# Fitting an antibody Fv to a bacterial ribosome-associated protein

The surface this antibody covers on a bacterial ribosome-associated protein combines short helices, their connecting loops and neighbouring strands. It offers exposed backbone, nonpolar patches and charged side chains, many of them acidic.

Target sequence: MITFPVRGDYIQLDQLLKAASLVESGGEAHSAVEEGLVKVDGQVESRKRAKLRPGQRVRFGAEEILLVAETD

Starting Fv: VH: QVQLQQSGAEVKKPGESLKISCKGSGYSFSDGRVGWVRQMPGKGLEWMGIINIDYLFPRYSPSFQGQVTISADKSISTAYMQWSSLKASDTAMYYCARLTETTVKTPGGPHRIPEFIWGQGTMVTVSS VL: DIQMTQSPSTLSASVGDRVTITCRASQSINNKLAWYQQKPGKAPKLLIYQASNLLSGVPSRFSGSESGTEFTLTISSLQPDDFATYYCQQRQFRPYTFGQGTKLEIK

Here is the predicted structure of the unmutated complex.
């Protein structure tokens, strides 16, 4: 499991998929969500721009990411 | 247009360290993702990993996890690959590459198509 | 990891021939398949993305198709510039694995 630091209060799901290099474009992020390939906290997430916060877990394929607060 | 410029060829001995670079240039280097591909002499292409330069977030192929370190310096748009102790089996061509999108005009409005940018490659030779 | 099985490993052909190169994915990758051309001493060049979309500037004699987990690159009439090594790559899930390559040689 890999951690990803959220720089503010939240990150949008499509932005996370791009930032964590799980996809390579916004179109691919939206396709992945639309195809039901993304789970947030164990549930398929259908909202392409869902707001995700520290403590949440995102799964795409075999990849799992824990969102954490960015420490200064 | 984005261009990727890699550091020059390297000739090293086993056990030595090495850091090679991949510098991005161009006015639209905004999303900062750089992938790395190995090609051993006479062999095929192997995806090694990728980094988001803005977040400094590397991801590795399982085959390369723990074998190399992928890093970046956001301020100069440069990604790096580093070995702490080279082996003869590290002899290969190393490419950096980036998938980006460009917008083209169509009768139905703007459309985004992929543009694949490769560095010229860095040859690394590790021999006694 | 998703394995990409590419065939044939080597293909000898003459200018004007129709040639076909096949990749099979070990699991579904939807249409997230790219085809690359590589000439000796050069970086790979993208030809086709999302299985069948021809990149701008790539000659129309190149085409790609898919059926389930099987993907095909076709060159309808081989030209001298087409002698190279061809790779498929799946881009659905990391690691973005490549096929083993097909060396297309002049007969």
């Amino acid at each position: 499991m890999i951690t990803f630091p959220v720089r503010g209060d939240y990150i949008q799901l499509d932005q996370l998929l791009k930032a964590a290099s799980l996809v390579e474009s916004g179109g691919e992020a939206h396709s992945a969500v639309e195809e039901g390939l993304v789970k947030v906290d164990g549930q398929v997430e259908s909202r392409k721009r869902a707001k995700l916060r520290p403590g949440q877990r995102v799964r795409f394929g075999a990849e799992e990411i824990l969102l954490v607060a960015e420490t200064d | 247009q984005v261009q990727l410029q890699q550091s020059g060829a390297e000739v090293k001995k086993p056990g030595e360290s090495l850091k090679i670079s991949c510098k991005g240039s161009g006015y639209s280097f905004s999303d900062g993702r750089v992938g790395w591909v190995r090609q051993m002499p006479g062999k095929g292409l192997e995806w090694m990993g990728i980094i988001n330069i803005d977040y400094l977030f590397p991801r590795y192929s399982p085959s390369f996890q723990g074998q190399v370190t992928i890093s970046a310096d956001k301020s100069i748009s440069t990604a790096y690959m580093q070995w702490s102790s080279l082996k003869a089996s590290d002899t290969a061509m190393y490419y950096c590459a980036r998938l980006t999108e460009t917008t083209v005009k169509t009768p139905g409005g703007p459309h985004r198509i992929p543009e694949f940018i490769w560095g010229q490659g860095t040859m690394v030779t590790v021999s006694s | 990891d998703i394995q990409m099985t590419q065939s044939p490993s080597t293909l000898s052909a003459s200018v004007g021939d129709r040639v076909t190169i096949t990749c099979r994915a070990s699991q579904s990758i939807n249409n997230k398949l790219a085809w690359y051309q590589q000439k000796p001493g050069k970086a790979p060049k993208l030809l086709i993305y999302q299985a069948s979309n021809l990149l701008s500037g790539v000659p129309s004699r190149f085409s790609g198709s898919e059926s389930g987990t099987e993907f095909t690159l076709t060159i309808s009439s081989l030209q001298p510039d087409d002698f190279a090594t061809y790779y498929c790559q799946q881009r659905q899930f990391r690691p973005y694995t490549f096929g083993q390559g097909t060396k297309l040689e002049i007969k």

All structures and outcomes here are model predictions, and none has been checked by experiment. Numbering is sequential along each chain, rather than by an antibody scheme. Binder residues carry VH or VL, and residues without a prefix belong to the target. Each mutant is compared with the parent, the best design up to that point.

## The heavy chain beside R7 and K18–E24

The first mutation is VH Y55→H, at a CDR-H2 tyrosine that lies against F4, R7 and A19. Predicted binding is about the same, and the parent stays. Histidine keeps only A19, but small contact gains nearby may offset the loss.

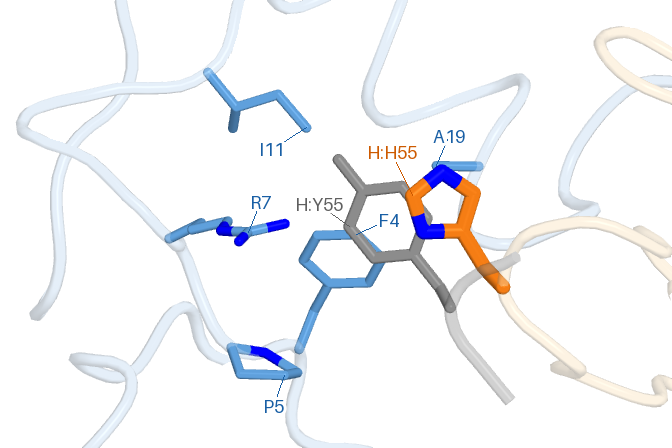
VH Y55→H near F4, R7 and A19, with the old side chain in gray, the new one in orange and target residues in blue. In every panel, a dashed line is a polar contact in that particular model; the text follows the consensus of the predictions, so the two can differ.

VH R33→Q replaces a CDR-H1 arginine that touches S21 and E24 and hydrogen-bonds to the E24 backbone. The mutant is predicted to bind better and becomes the parent. Glutamine bonds to the backbone of K18 and V23, suggesting that a shorter, neutral amide suits this exposed main chain.

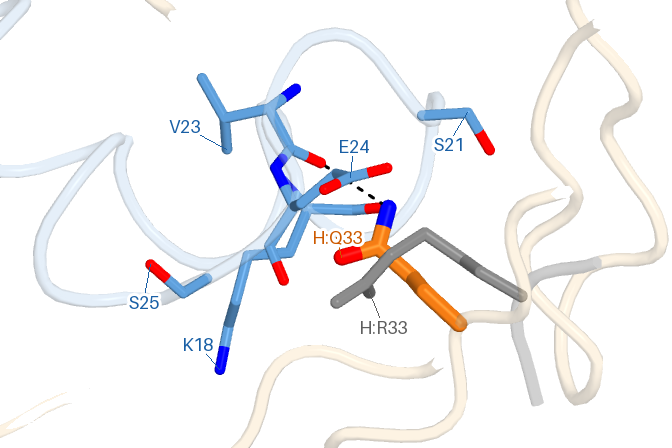
VH R33→Q beside K18, S21, V23 and E24.

Next comes VH S30→D / N52→E / Y55→Q. The serine has no lasting contact, the asparagine touches A19 and hydrogen-bonds with K18 and S21, and the tyrosine covers F4, R7 and A19. The combination is expected to hurt badly and is dropped. No reliable bound arrangement emerges, so contacts cannot explain the loss.

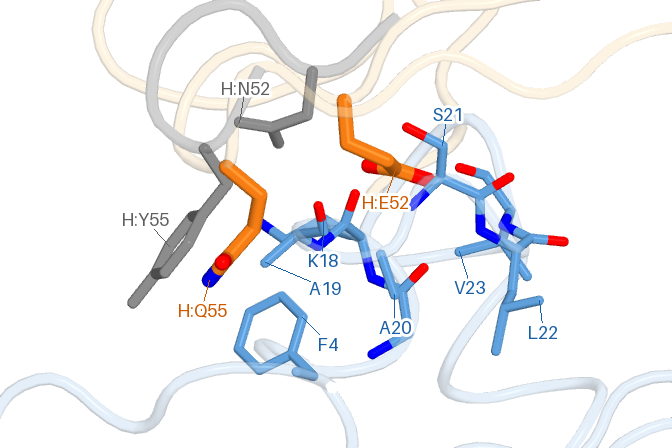
VH Y55→Q / N52→E overlaid on the parent's pose, near F4, K18, A19 and S21.

## CDR-L3 and the region around E24

VL Q92→L changes a CDR-L3 glutamine that only grazes E35, L37 and F60. It is predicted to strengthen binding and is kept. Leucine still just brushes L37 and F60. A nonpolar side chain may suit those neighbours, though no new contact accounts for the gain.

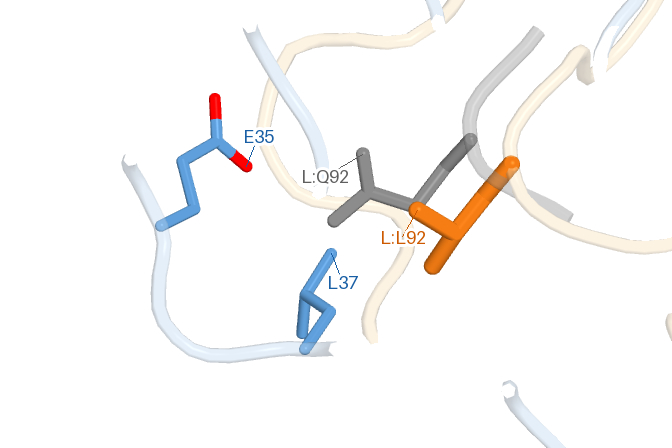
VL Q92→L beside E35 and L37.

In VH I50→W / VH L99→Y / VL N31→S, the original isoleucine touches E24, the leucine touches E24 and S25, and the asparagine has no regular partner. This mutant is predicted to bind worse and is set aside. Tryptophan bonds to the S21 backbone, tyrosine retains E24 and S25, and serine stays free. VH E101 and VL K32 lose hydrogen bonds to G27 and S31 respectively, perhaps because the larger rings shift the fit.

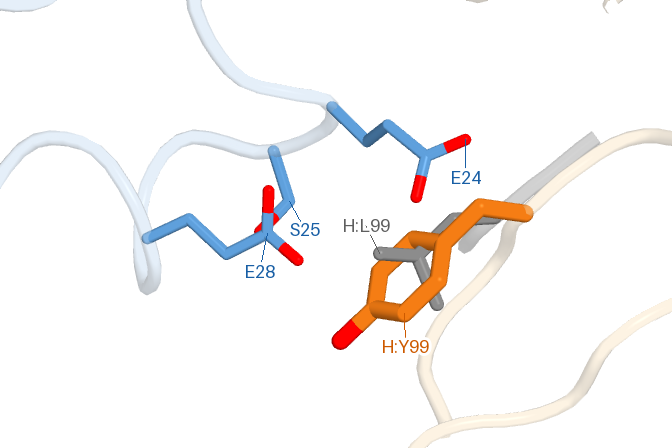
VH L99→Y beside E24, S25 and E28.

VL K32→R alters a CDR-L1 lysine that hydrogen-bonds to S31 and forms a salt bridge with E35. Expected binding hardly moves, so lysine stays. Arginine pairs with E28 and E35, but the S31 bond disappears and VL R91 loses E28, which looks like an even trade.

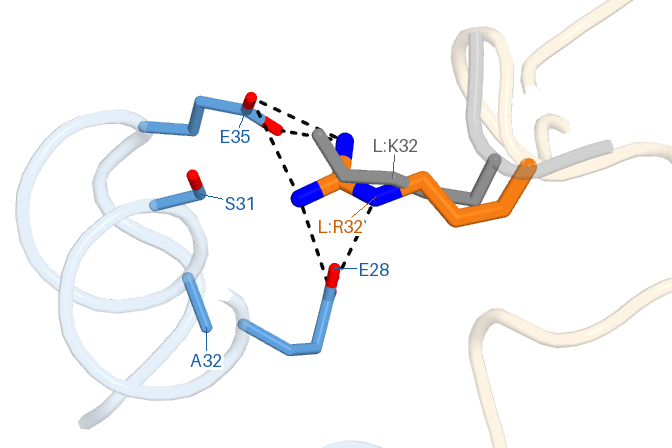
VL K32→R near E28, S31 and E35.

VH R59→K / VL Y96→R replaces an arginine that touches I2 and pairs with E63, and a tyrosine that rests on E24 and bonds to the L22 backbone. The pair is expected to help, and both carry forward. VH K59 gives up the E63 bridge, while VL R96 keeps the tyrosine's contacts and adds salt bridges to E24 and E28. Positive charge beside these acids is a plausible cause, although neither mutation is tried alone.

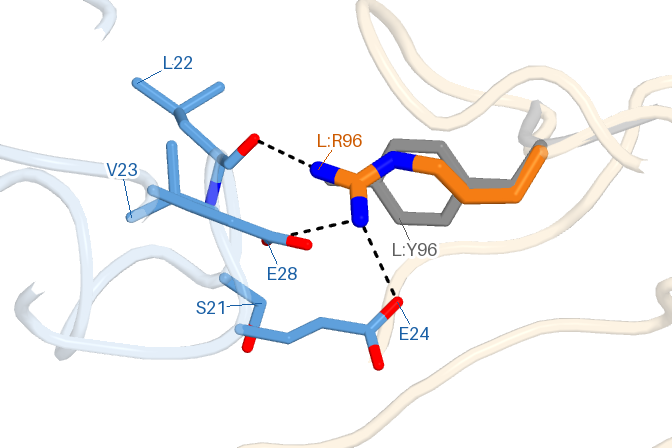
VL Y96→R beside L22, E24 and E28.

## CDR-H3 and its neighbours along E24–G27

VH D54→E / E101→N changes an aspartate that holds R7 by a salt bridge and a backbone hydrogen bond, and a glutamate that bonds to S25 and the G27 backbone. Predicted binding weakens sharply, and the parent stands. VH E54 keeps the bridge without the backbone bond, and VH N101 scarcely reaches S25. Loosening along S25–G27 may be responsible, but either mutation could contribute.

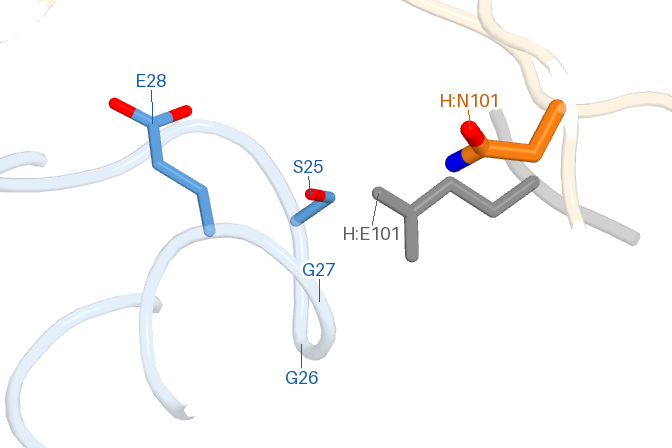
VH E101→N beside S25, G26, G27 and E28.

VH K105→I affects a CDR-H3 lysine with no persistent target contact. The prediction is essentially unchanged, and the mutation is not kept. Isoleucine finds no partner either, which probably explains the indifference.

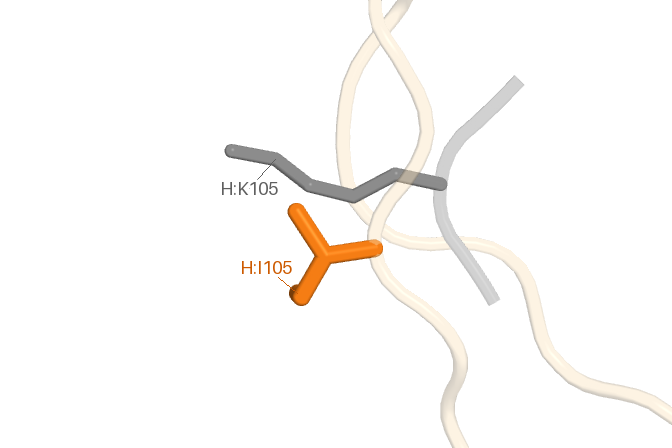
VH K105→I, with no target residue close enough to draw.

In VH N52→H / VH L99→T / VL F93→Y, the asparagine starts against A19, the leucine against E24, S25 and E28, and the phenylalanine against F60 and G61. The mutant is predicted to bind better and takes over as parent. Histidine and tyrosine keep the same partners, while threonine hydrogen-bonds to E24. A small hydroxyl side chain plausibly suits that carboxylate, but the credit belongs to the set.

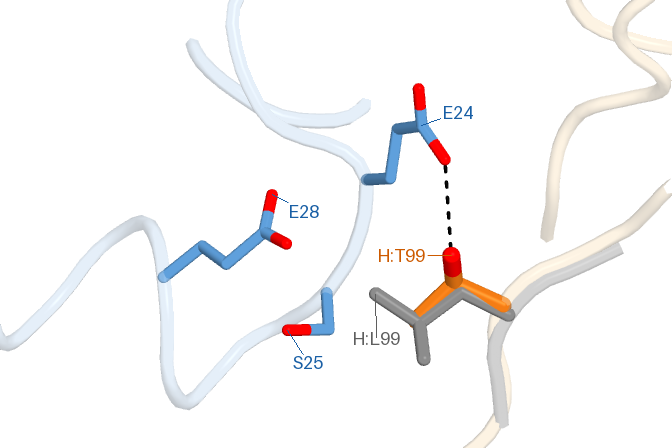
VH L99→T near E24, S25 and E28.

## The flanks around E35, R7 and G27

VL N30→Y replaces an asparagine that hydrogen-bonds to E35. The change is expected to hurt and is discarded. Tyrosine lies against E35 and L37, packing that apparently does not repay the lost bond.

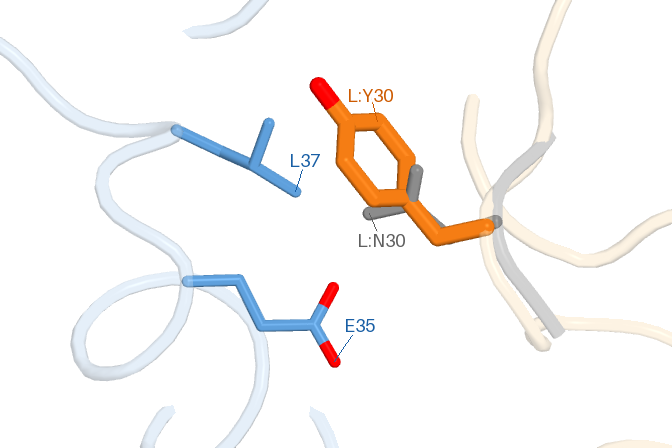
VL N30→Y beside E35 and L37.

VH D54→W / VH K59→M / VL L92→F changes the aspartate paired with R7, a lysine grazing I2 and a leucine now resting on L37. This mutant is predicted to bind far worse and is dropped. Methionine meets I2 and phenylalanine keeps L37, but tryptophan has no stable partner, and VH Y55 loses F4 and R7. Releasing R7 is a likely cost, though this mutant cannot isolate it.

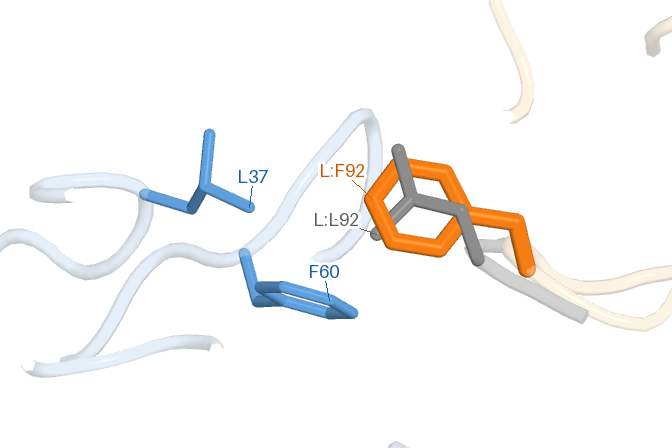
VL L92→F near L37 and F60.

With VH Y55→H / T99→P / R112→S, the outgoing tyrosine covers F4, R7 and A19, the threonine bonds to E24, and the arginine touches G27 near the like-charged R49. Together these are predicted to weaken binding, so the parent remains. Histidine loses R7, proline touches E24 without a hydrogen bond, and serine only skims G27. Those losses may outweigh any relief from repulsion.

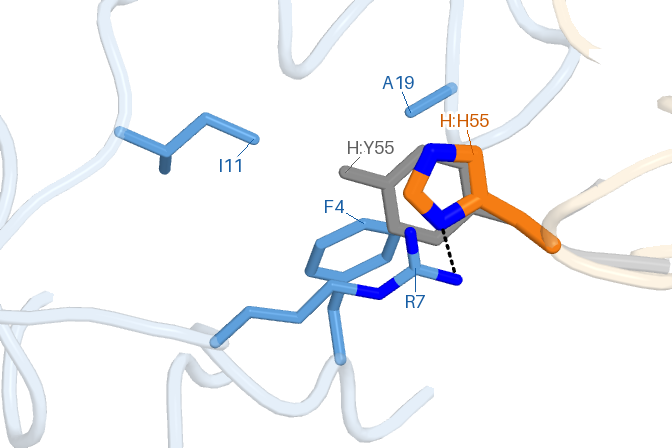
VH Y55→H beside F4, R7, I11 and A19.

VH D54→W now appears alone, replacing the aspartate that pairs with R7. It is expected to hurt greatly and is not adopted. Tryptophan again makes no lasting contact, while VH Y55 loses R7 and VH F57 loses P5. This mutation suffices for a large loss, possibly because the salt bridge also steadies the surrounding loop.

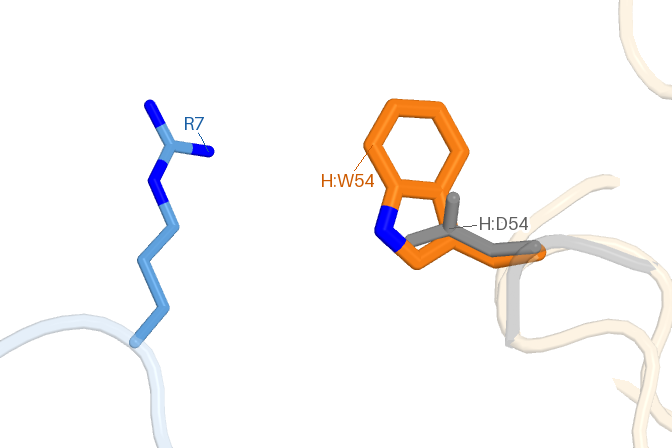
VH D54→W next to R7.

VL K32→L exchanges the lysine that engages S31 and E35. The mutant is predicted to bind much worse, and lysine is retained. Leucine holds neither partner. Since arginine is tolerated here in an earlier parent, positive charge near E35 seems to be what matters.

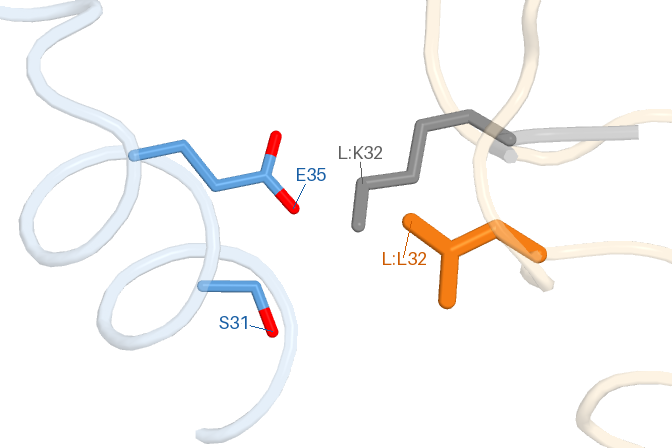
VL K32→L near S31 and E35.

VH F57→M / R112→Y replaces a phenylalanine lying on F4 and P5 and the arginine touching G27 near R49. Predicted binding is much the same, leaving the parent in place. Methionine keeps only F4, while tyrosine retains G27, bonds to H30 and removes the like-charge pairing. Gains and losses may cancel.

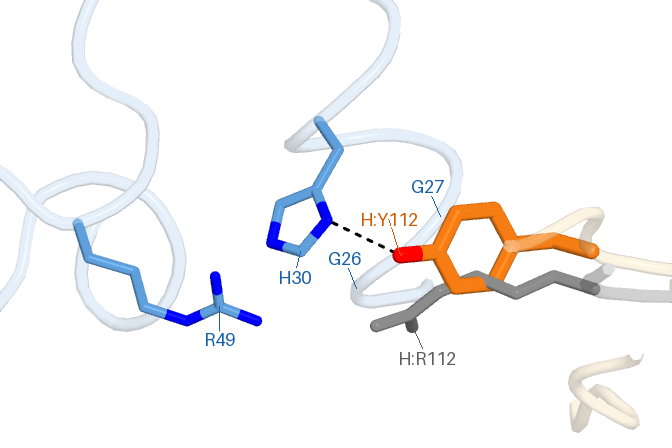
VH R112→Y among G26, G27, H30 and R49.

## The interface as a whole

The best design carries VH R33→Q / N52→H / R59→K / L99→T and VL Q92→L / F93→Y / Y96→R. It is predicted to bind far better than the starting Fv, with a confidently modelled interface.

Final Fv: VH: QVQLQQSGAEVKKPGESLKISCKGSGYSFSDGQVGWVRQMPGKGLEWMGIIHIDYLFPKYSPSFQGQVTISADKSISTAYMQWSSLKASDTAMYYCARTTETTVKTPGGPHRIPEFIWGQGTMVTVSS VL: DIQMTQSPSTLSASVGDRVTITCRASQSINNKLAWYQQKPGKAPKLLIYQASNLLSGVPSRFSGSESGTEFTLTISSLQPDDFATYYCQQRLYRPRTFGQGTKLEIK

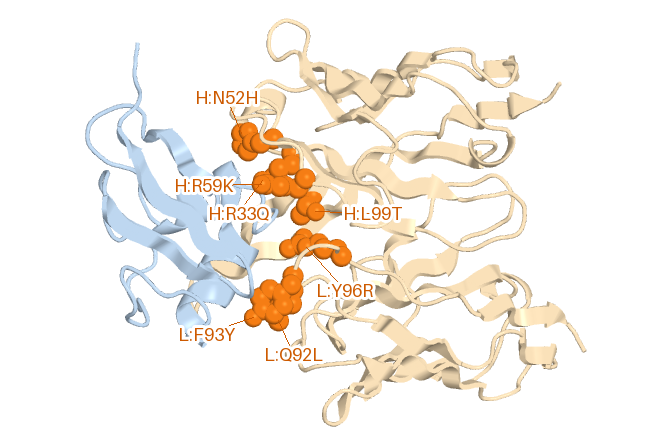
The final complex, with the target in pale blue, the binder in pale orange and side chains that differ from the start as orange spheres.

The predictions favor matched charges across this surface: aspartate at VH 54 for R7, a positive side chain at VL 32 for E35, and arginines at VL 91 and VL 96 for E24 and E28. Single mutations support the first two, while the arginines are inferred from contacts and a combined mutant.

They also favor well-placed hydrogen bonds, from glutamine at VH 33 to the target backbone and from asparagine at VL 30 to E35. Threonine at VH 99 and glutamate at VH 101 fit this pattern, on evidence from combined mutations only. Leucine at VL 92 suits L37, and aromatic rings at VL 93, VH 55 and VH 57 cover the patches around F60 and F4, with some latitude at the VH pair.

The changes to avoid are hydrophobic replacements for the polar partners of R7 and E35 and, less certainly, bulky rings placed together at VH 50 and VH 99.